The target is the Nitrosopumilus output domain-containing protein, an archaeal protein.

Target sequence: MSEEYRDKVIDAVIDTLRSILGEVTVQALEVFMKMNGTSLYSIYDEPDRVTNLLYVLFKSSARFLDDEIVKEVCLRLGHEYNCKVSLNDIINSIKYKQ

Starting binder, the first parent sequence: MEEEEEFERELEEAFEELEKLLELVRRSRGVKLSKEERAELAVGYILFVARVKLIERMWRSKIYSKEFVIKEVAEAVDAIREFISDFLEIIRRR

Modelled complex:
Amino acid sequence: MSEEYRDKVIDAVIDTLRSILGEVTVQALEVFMKMNGTSLYSIYDEPDRVTNLLYVLFKSSARFLDDEIVKEVCLRLGHEYNCKVSLNDIINSIKYKQ
Amino acid sequence: MEEEEEFERELEEAFEELEKLLELVRRSRGVKLSKEERAELAVGYILFVARVKLIERMWRSKIYSKEFVIKEVAEAVDAIREFISDFLEIIRRR
Repeated sequence: MSEEYRDKVIDAVIDTLRSILGEVTVQALEVFMKMNGTSLYSIYDEPDRVTNLLYVLFKSSARFLDDEIVKEVCLRLGHEYNCKVSLNDIINSIKYKQ
Repeated sequence: MEEEEEFERELEEAFEELEKLLELVRRSRGVKLSKEERAELAVGYILFVARVKLIERMWRSKIYSKEFVIKEVAEAVDAIREFISDFLEIIRRR
């Protein structure tokens, strides 16, 4: 059950990042993630680690990215958007929902 | 007056530092840098450009307080300067 949304979440993250930052920046971001031992494509498996690296890179402006990604995740999964819920929170909610 | 002008000054300063960083990327072809160091420099430039552009979008959105966004661009300027300084030191040692 928790794995059925994996691809949808990953696609929402990647599509949103491409839309906001552009393809070249997303490629650079993936290189940065791999330099730090992870990947953007690991966002569902290790959301803490990947989102923390976004905040390391972009500081408070990462909140803009986080919020836009949460909007897209909610849209694709049919969840109600809550502007106070982080990407990390919503991924963990999806993974451990009963 | 003052917050719009302050933001524009800080944003211009950020782009000036990004121009210096780009020049460093271009000149790094002729220096002894490892493959990893070259990648780090080029990736760093691209990601700092993205950071400054995100701050500009935050400003235009009007969702965030002006004081907050001005602080964010000032911090980005400092981060870019530190990154440049670190790489100049690496190059200087070679």

All structures and binding calls described here were computed by structure prediction; none was measured at the bench.

## Trial 1: Leu54→Glu + Ile55→Thr

Both substitutions fell in the binder's second helix. In the parent sequence, Leu54 lay against the target's Leu21, Phe58, Phe64 and Leu65, a largely hydrophobic group, while Ile55 had no steady contact with the target. Swapping in the pair left a far weaker predicted binder of the target, so the parent sequence was kept. The model did not place this mutant with confidence, which leaves no new contacts to interpret. The likeliest problem was the negative charge of Glu54, poorly suited to a greasy pocket, although Ile55→Thr was never tested separately.

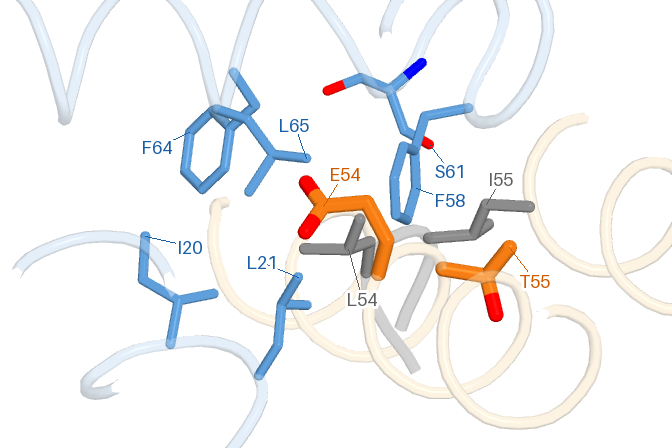
Leu54→Glu + Ile55→Thr, with old side chains in gray, new ones in orange and target residues including Leu21, Phe58, Phe64 and Leu65 in blue. Here and below, any dashes link polar atoms that lie close in one sampled model; the text follows the consensus of the predictions, so the two can differ.

## Trial 2: Arg51→Asn + Met58→Phe

These positions also belong to helix 2. Arg51 rested against the target's Phe58, and Met58 against its Ser61. The double mutant was evaluated for its predicted effect on binding to the target, and the call was strongly unfavorable; the parent sequence did not change. Asn51 still reached Phe58, and Phe58 of the binder touched target Phe64 as well as Ser61. Elsewhere, however, binder Leu54 lost target Leu21 and Ala50 lost target Phe58. The bulkier aromatic ring may have disturbed its neighbors, but the two substitutions cannot be separated.

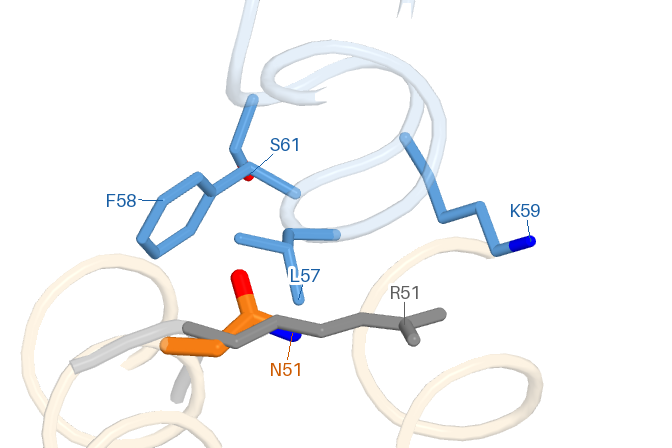
Arg51→Asn, shown with the target's Leu57, Phe58, Lys59 and Ser61.

## Trial 3: Met1→Ser + Ala39→Leu + Ile63→Arg + Asp86→Tyr

Ala39, in helix 2, only grazed the target's Met35. Met1 and Ile63, both in loops, and Asp86, in helix 3, had no steady contact with the target. The quadruple mutant, modelled in complex with the target, was seemingly a stronger binder, and it became the new parent sequence. Leu39 now lay against target Val31 and Met35, and Arg63 formed a salt bridge with target Glu68, despite the like charge of Lys71 nearby. Added hydrophobic contact and a new charge pair plausibly helped. Ser1 and Tyr86 still touched nothing steadily, and no single substitution can claim the gain.

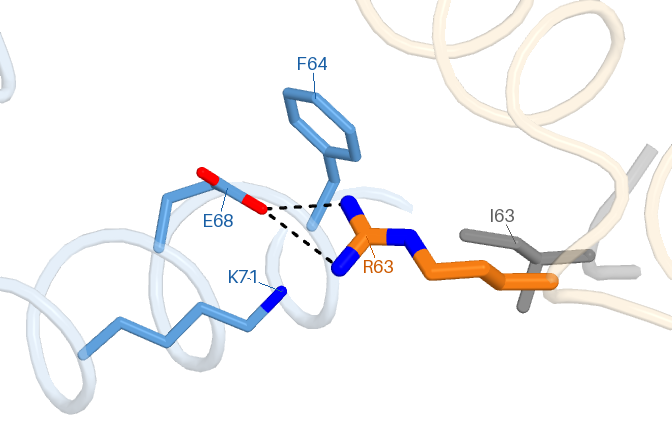
Ile63→Arg, shown with the target's Phe64, Glu68 and Lys71.

## Trial 4: Val43→Ser + Leu47→Ile + Leu54→Ile + Tyr64→Leu

Three of these residues lined helix 2: Val43 against the target's Ala28 and Val31, Leu47 against Ala28, Leu29, Phe32 and Leu57, and Leu54 against Leu21, Phe58 and Leu65. In the loop that follows, Tyr64 hydrogen-bonded to target Asp67. Together the four substitutions were predicted to weaken binding to the target severely, and the parent sequence stood. Ser43 lost steady contact, Ile47 kept only Leu57 while picking up Phe58, and Leu64 merely brushed Phe64. Ile54 held its contacts and even added some. A small polar serine probably suited the hydrophobic surface poorly, though the damage was shared among several sites.

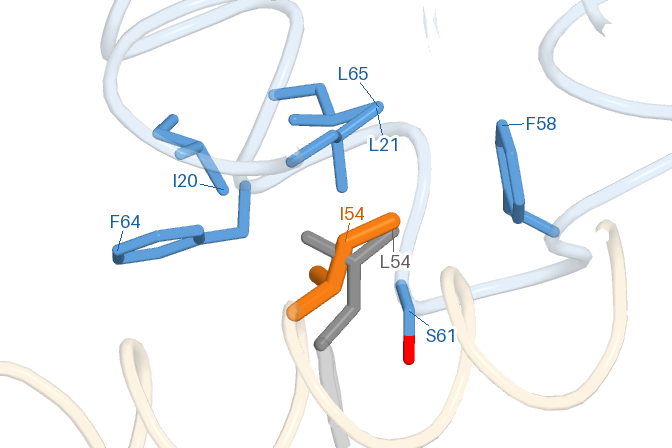
Leu54→Ile, shown with the target's Leu21, Phe58, Ser61, Phe64 and Leu65.

## Trial 5: Ile46→Val + Arg51→Leu

On helix 2, Ile46 sat against the target's Thr25 and Ala28, and Arg51 against Phe58 and Lys59. With both substitutions in place, the target was predicted to be engaged far worse than by the parent sequence, which was therefore retained. Val46 kept both of its neighbors. Leu51 kept Phe58 but lost Lys59. Valine is smaller than isoleucine and leucine lacks arginine's charge, yet these modest contact changes do not really explain so large a predicted loss.

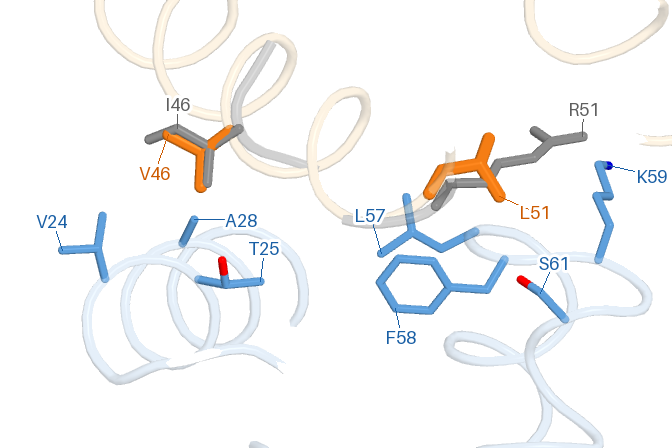
Ile46→Val + Arg51→Leu, shown with the target's Thr25, Ala28, Phe58 and Lys59.

## Trial 6: Leu54→Met + Met58→Phe

Here two nearby positions on helix 2 changed together. Leu54 contacted the target's Leu21, Phe58 and Leu65; Met58 contacted Ser61 and Phe64. Swapping them in left the binder, by prediction, a much weaker one, and the parent sequence was unchanged. Met54 gave up Leu21 and Phe58 for Ser61 and Phe64, while binder Phe58 gained target Ser60. Arg51 also lost Lys59, and Arg57 lost Phe64. The altered side-chain shapes may have fitted this patch less well, but which of the two mattered more is unknown.

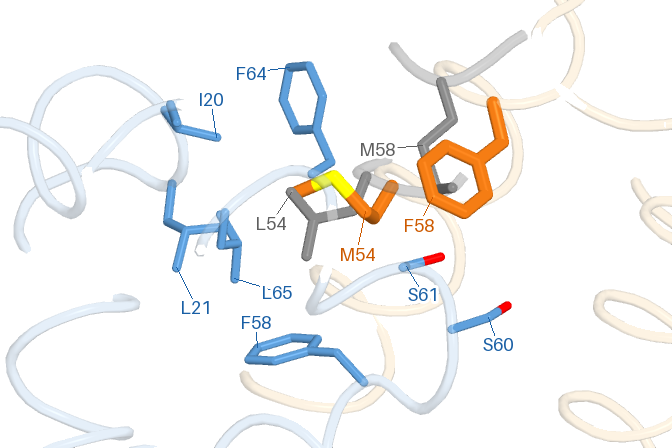
Leu54→Met + Met58→Phe, shown with the target's Leu21, Phe58, Ser60, Ser61, Phe64 and Leu65.

## Trial 7: Arg51→Thr + Arg63→Asn

Arg51, on helix 2, leaned on the target's Phe58 and Lys59. Arg63, in the loop, held the salt bridge to Glu68, with Lys71 close by. This pair was evaluated for its predicted effect on binding to the target, and the call was heavily unfavorable, leaving the parent sequence in place. Thr51 only skimmed target Leu57 and Phe58, and Asn63 made no steady contact. Ala50 lost Phe58 as well. Removing two positive charges, one of them paired with Glu68, offers a reasonable explanation, without showing which loss counted for more.

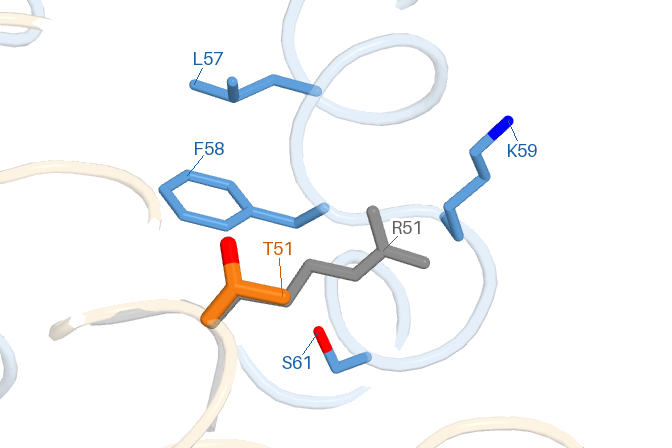
Arg51→Thr, shown with the target's Leu57, Phe58, Lys59 and Ser61.

## Trial 8: Leu39→Val + Leu54→Tyr + Tyr64→Met + Phe68→Ile

Leu39 touched the target's Val31 and Met35, and Leu54 touched Leu21, Phe58 and Leu65. Tyr64 hydrogen-bonded to Asp67, and Phe68, in helix 3, lay on Ser60. The quadruple mutant, modelled in complex with the target, was seemingly a far weaker binder, and the parent sequence carried on. Val39 and Ile68 were left with marginal contact. Tyr54 moved to Ile20 and Ser61, keeping only Leu65, and Met64 met Ser60 and Phe64 without the hydrogen bond. Tyrosine's size and polar hydroxyl may have been awkward at position 54, but every altered site lost something.

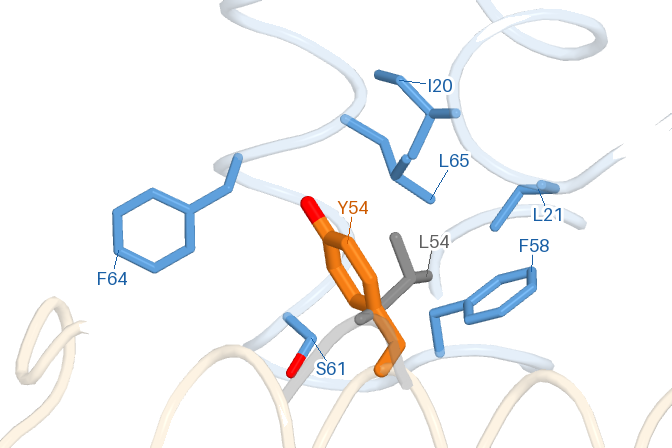
Leu54→Tyr, shown with the target's Ile20, Leu21, Phe58, Ser61 and Leu65.

## Trial 9: Glu40→Arg + Leu47→Tyr + Met58→Phe + Glu72→Asp

In helix 2, Glu40 grazed the target's Met35, Leu47 filled the space around Ala28, Leu29, Phe32 and Leu57, and Met58 met Ser61 and Phe64. In helix 3, Glu72 hydrogen-bonded to Ser60 and to the backbone of Ser61. Combined, these substitutions were predicted to weaken binding to the target drastically; the parent sequence remained. Tyr47 kept Leu57, hydrogen-bonded to its backbone and reached Phe58, but lost the other three residues. Val43 lost its contacts too. Asp72 still bonded to both serines, so the larger ring at position 47 is the more plausible culprit.

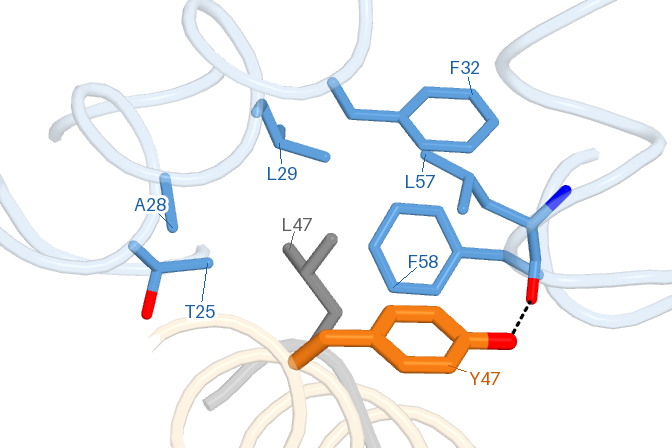
Leu47→Tyr, shown with the target's Ala28, Leu29, Phe32, Leu57 and Phe58.

## Trial 10: Ile46→Leu + Arg51→Lys + Arg57→Ile + Glu72→His

Ile46 touched the target's Thr25 and Ala28, and Arg51 touched Phe58 and Lys59. Arg57 hydrogen-bonded to the backbone of Ile20 and lay against Phe64, while Glu72 bonded to Ser60 and the Ser61 backbone. With all four in place, the target was predicted to be engaged far worse than by the parent sequence, which was kept. Leu46 exchanged Thr25 for Val24, Lys51 lost Lys59, and Ile57 retained Phe64. Binder Lys53 took up a hydrogen bond to the Ile20 backbone, and His72 still bonded to Ser61. With so many contacts preserved or replaced, the interface does not explain the result.

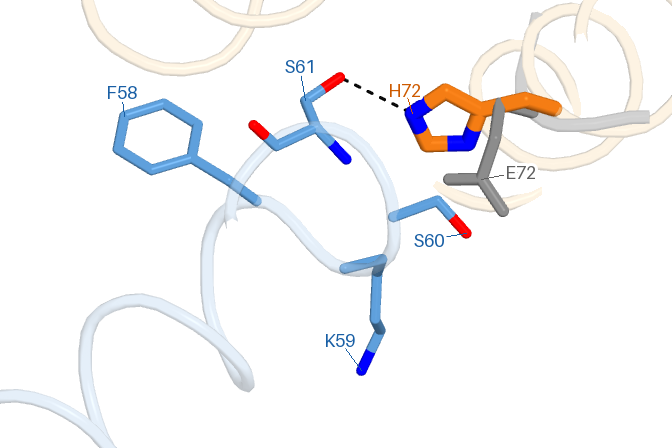
Glu72→His, shown with the target's Phe58, Lys59, Ser60 and Ser61.

## Trial 11: Glu40→Asp + Leu47→Asn + Arg63→Ala + Tyr64→Phe

Glu40 barely reached the target's Met35, whereas Leu47 was buried against Ala28, Leu29, Phe32 and Leu57. In the loop, Arg63 paired with Glu68 and Tyr64 hydrogen-bonded to Asp67. Swapping in the four left a drastically weaker predicted binder of the target, and the parent sequence persisted. No confident placement emerged, so the new contacts are unknown. Polar Asn47 would be a poor match for its hydrophobic neighbors, and Ala63 and Phe64 cannot make the polar interactions of the side chains they replaced; their shares cannot be divided.

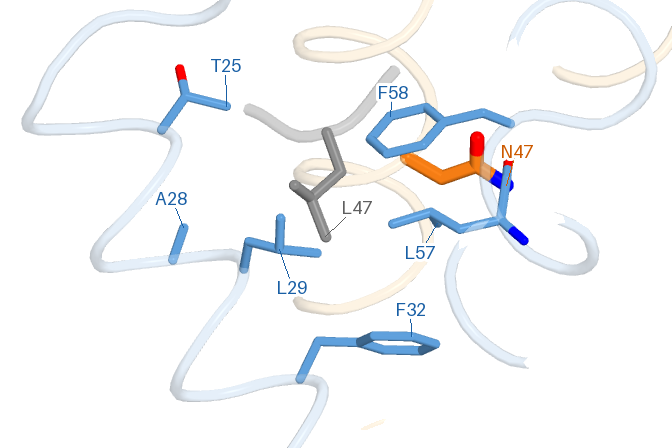
Leu47→Asn, shown with the target's Ala28, Leu29, Phe32 and Leu57.

## Trial 12: Leu39→Val + Leu47→Pro + Tyr64→Glu + Phe68→Tyr

The parent residues were Leu39 against the target's Val31 and Met35, Leu47 against Ala28, Leu29, Phe32 and Leu57, Tyr64 bonded to Asp67, and Phe68 on Ser60. The set was evaluated for its predicted effect on binding to the target, and the call was severely unfavorable, so the parent sequence went forward unaltered. Pro47 kept only Leu57, and Val43 shifted from Ala28 and Val31 to Phe32 and Met35. Glu64 and Tyr68 made marginal contacts. Proline disrupts helices, so a disturbed helix 2 is a likely cause, with the other changes possibly adding to it.

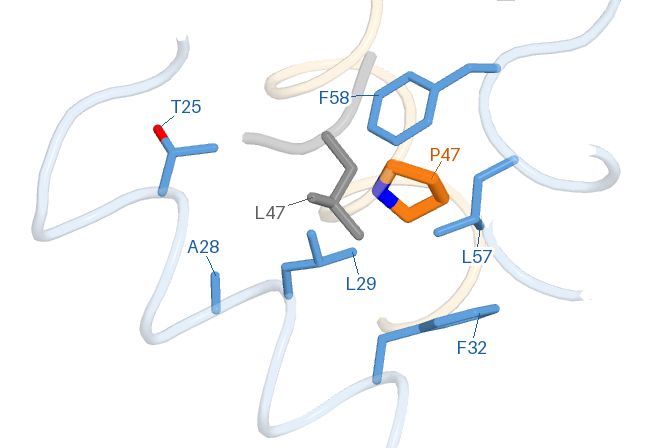
Leu47→Pro, shown with the target's Ala28, Leu29, Phe32 and Leu57.

## Trial 13: Leu47→Ile + Ala50→Thr + Arg57→Val + Tyr64→Ile

Leu47 contacted the target's Ala28, Leu29, Phe32 and Leu57; Ala50 contacted Phe58. Arg57 bonded to the Ile20 backbone and touched Phe64, and Tyr64 bonded to Asp67. The mutant, modelled in complex with the target, was seemingly a much weaker binder, and the parent sequence survived. Ile47 lost only Phe32. Thr50 gained Leu21 and Thr25, including a hydrogen bond to Thr25, while Val57 kept Phe64 alone and Ile64 touched nothing steadily. The lost polar links at positions 57 and 64 may have outweighed the gain at 50, but this combination cannot prove it.

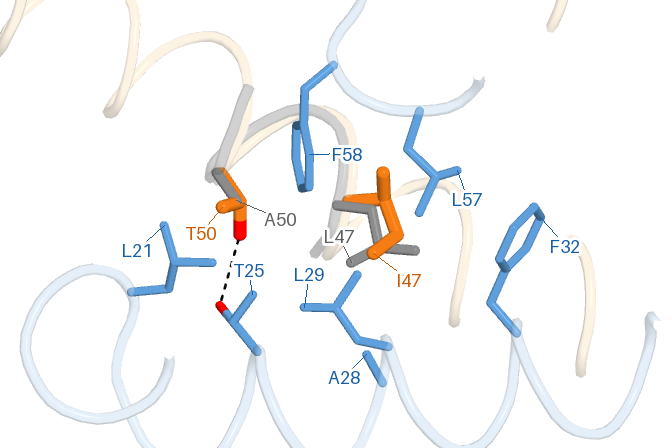
Leu47→Ile + Ala50→Thr, shown with the target's Leu21, Thr25, Ala28, Phe32 and Phe58.

## Trial 14: Leu47→Arg + Arg63→Tyr

Leu47 once more faced the hydrophobic group of target Ala28, Leu29, Phe32 and Leu57, and Arg63 was paired with target Glu68. The two substitutions were predicted to weaken binding to the target greatly, and the parent sequence was retained. The mutant was not placed confidently, so its contacts cannot be read. A charged arginine among hydrophobic side chains is an evident liability, and Tyr63 could not replace the salt bridge, but neither effect was isolated.

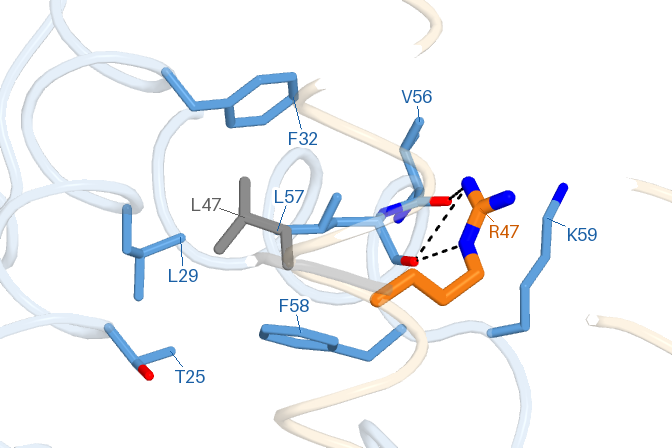
Leu47→Arg, shown with the target's Leu29, Phe32, Leu57 and Phe58.

## Trial 15: Leu47→Ile + Leu54→Phe

Leu47 had its usual four target neighbors, Ala28, Leu29, Phe32 and Leu57; Leu54 sat against Leu21, Phe58 and Leu65. With this pair in place, the target was predicted to be engaged worse than by the parent sequence, a plain loss rather than a large one, and the parent sequence stayed. Ile47 kept every neighbor. Phe54 gained Ile20, Ser61 and Phe64 but lost target Phe58, as did Ala50. The bulk of the new ring may have upset the local fit, although the added contacts alone would not have foretold a loss.

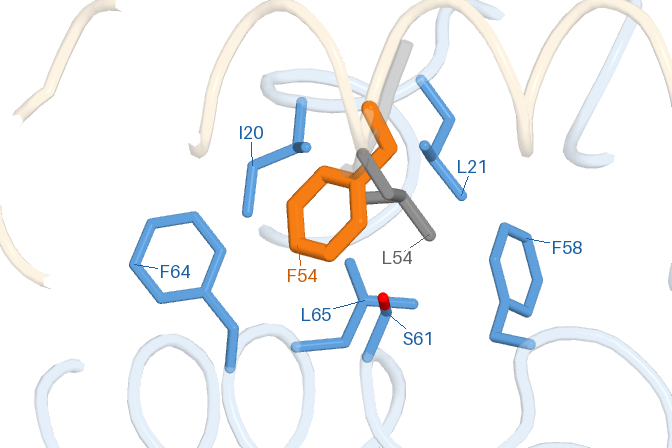
Leu54→Phe, shown with the target's Ile20, Leu21, Phe58, Ser61, Phe64 and Leu65.

## Trial 16: Ala50→Lys + Met58→Ala

Ala50, a small residue on helix 2, rested on the target's Phe58, and Met58 covered Ser61 and Phe64. Swapping in both left the binder far weaker by prediction, and the parent sequence was not replaced. Lys50 lost Phe58 but reached Leu21 and Thr25 and hydrogen-bonded to the Leu21 backbone. Ala58 kept only Phe64. Arg57 gained a salt bridge to Glu68, while Leu39, Val43 and Ile46 each lost a contact. The long, charged lysine may have shifted the helix, and the shorter Ala58 covered less surface; the two effects remain entangled.

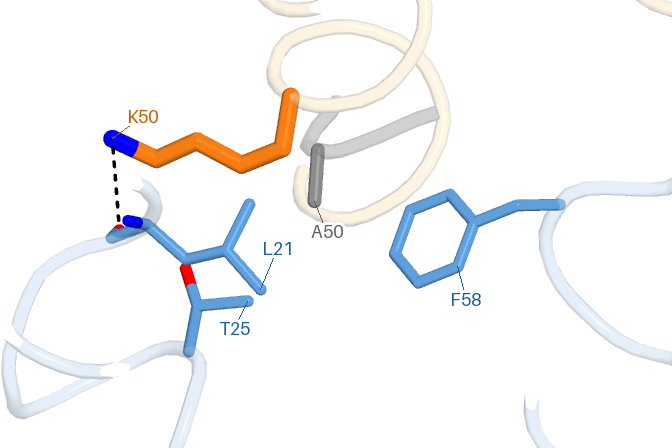
Ala50→Lys, shown with the target's Leu21, Thr25 and Phe58.

## Trial 17: Glu40→Lys + Arg57→Leu

Glu40 only grazed the target's Met35. Arg57 hydrogen-bonded to the backbone of Ile20 and lay against Ile20 and Phe64. The double mutant was evaluated for its predicted effect on binding to the target, and the call was favorable, making it the new parent sequence. Lys40 still had only marginal contact. Leu57 kept Phe64, and binder Lys53 now hydrogen-bonded to the Ile20 backbone, plausibly making up for the bond lost with Arg57. The same exchange appeared in trial 10 amid other substitutions and a large predicted loss, so it is not sufficient by itself.

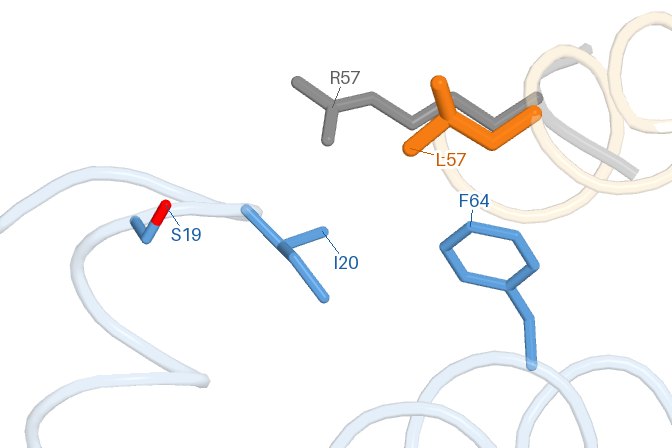
Arg57→Leu, shown with the target's Ser19, Ile20 and Phe64.

## The final design

The best design was the trial 17 mutant, predicted to bind better than the starting design. It carries Met1→Ser, Ala39→Leu, Glu40→Lys, Arg57→Leu, Ile63→Arg and Asp86→Tyr.

Final binder: SEEEEEFERELEEAFEELEKLLELVRRSRGVKLSKEERLKLAVGYILFVARVKLIELMWRSKRYSKEFVIKEVAEAVDAIREFISYFLEIIRRR

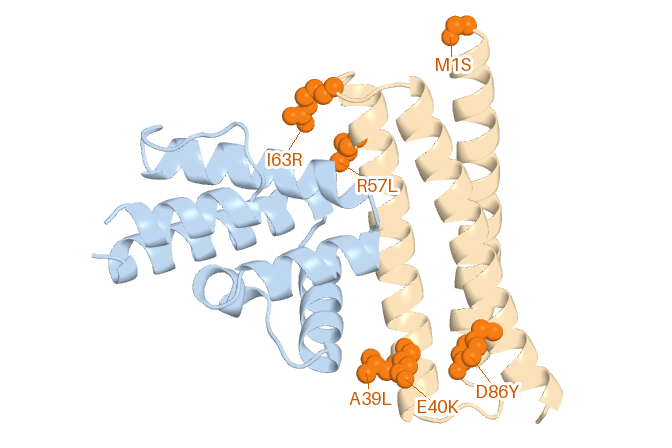
The whole final complex, with the target in pale blue, the binder in pale orange and the side chains that differ from the start as orange spheres.

## What this target wants from a binder

The predictions favor a helix with a hydrophobic face. Binder Val43, Ile46, Leu47 and Leu54 carry its core, against target residues from Leu21 to Phe32 and around Leu57, Phe58 and Leu65. Leucine was the best choice tried at 47 and 54: polar, charged, aromatic and proline replacements all appeared in losing mutants, as did isoleucine, even where it kept most contacts. Ala50 is best kept small, and Met58 is favored over both phenylalanine and alanine, though always on the evidence of combined substitutions.

At the edges, the predictions favor Arg51 beside target Phe58 and Lys59, Arg63 paired with Glu68, and Tyr64 bonded to Asp67. Phe68 and Glu72 are best retained near Ser60 and Ser61. Leucine suits position 39, near Met35, and position 57, against Phe64, with Lys53 supplying the bond to the Ile20 backbone; each came with companions, so its own share is uncertain.

What to avoid is charge or a helix breaker in the hydrophobic core, and extra bulk where the fit is already close. New contacts are no guarantee: several mutants gained them and were still predicted to bind worse.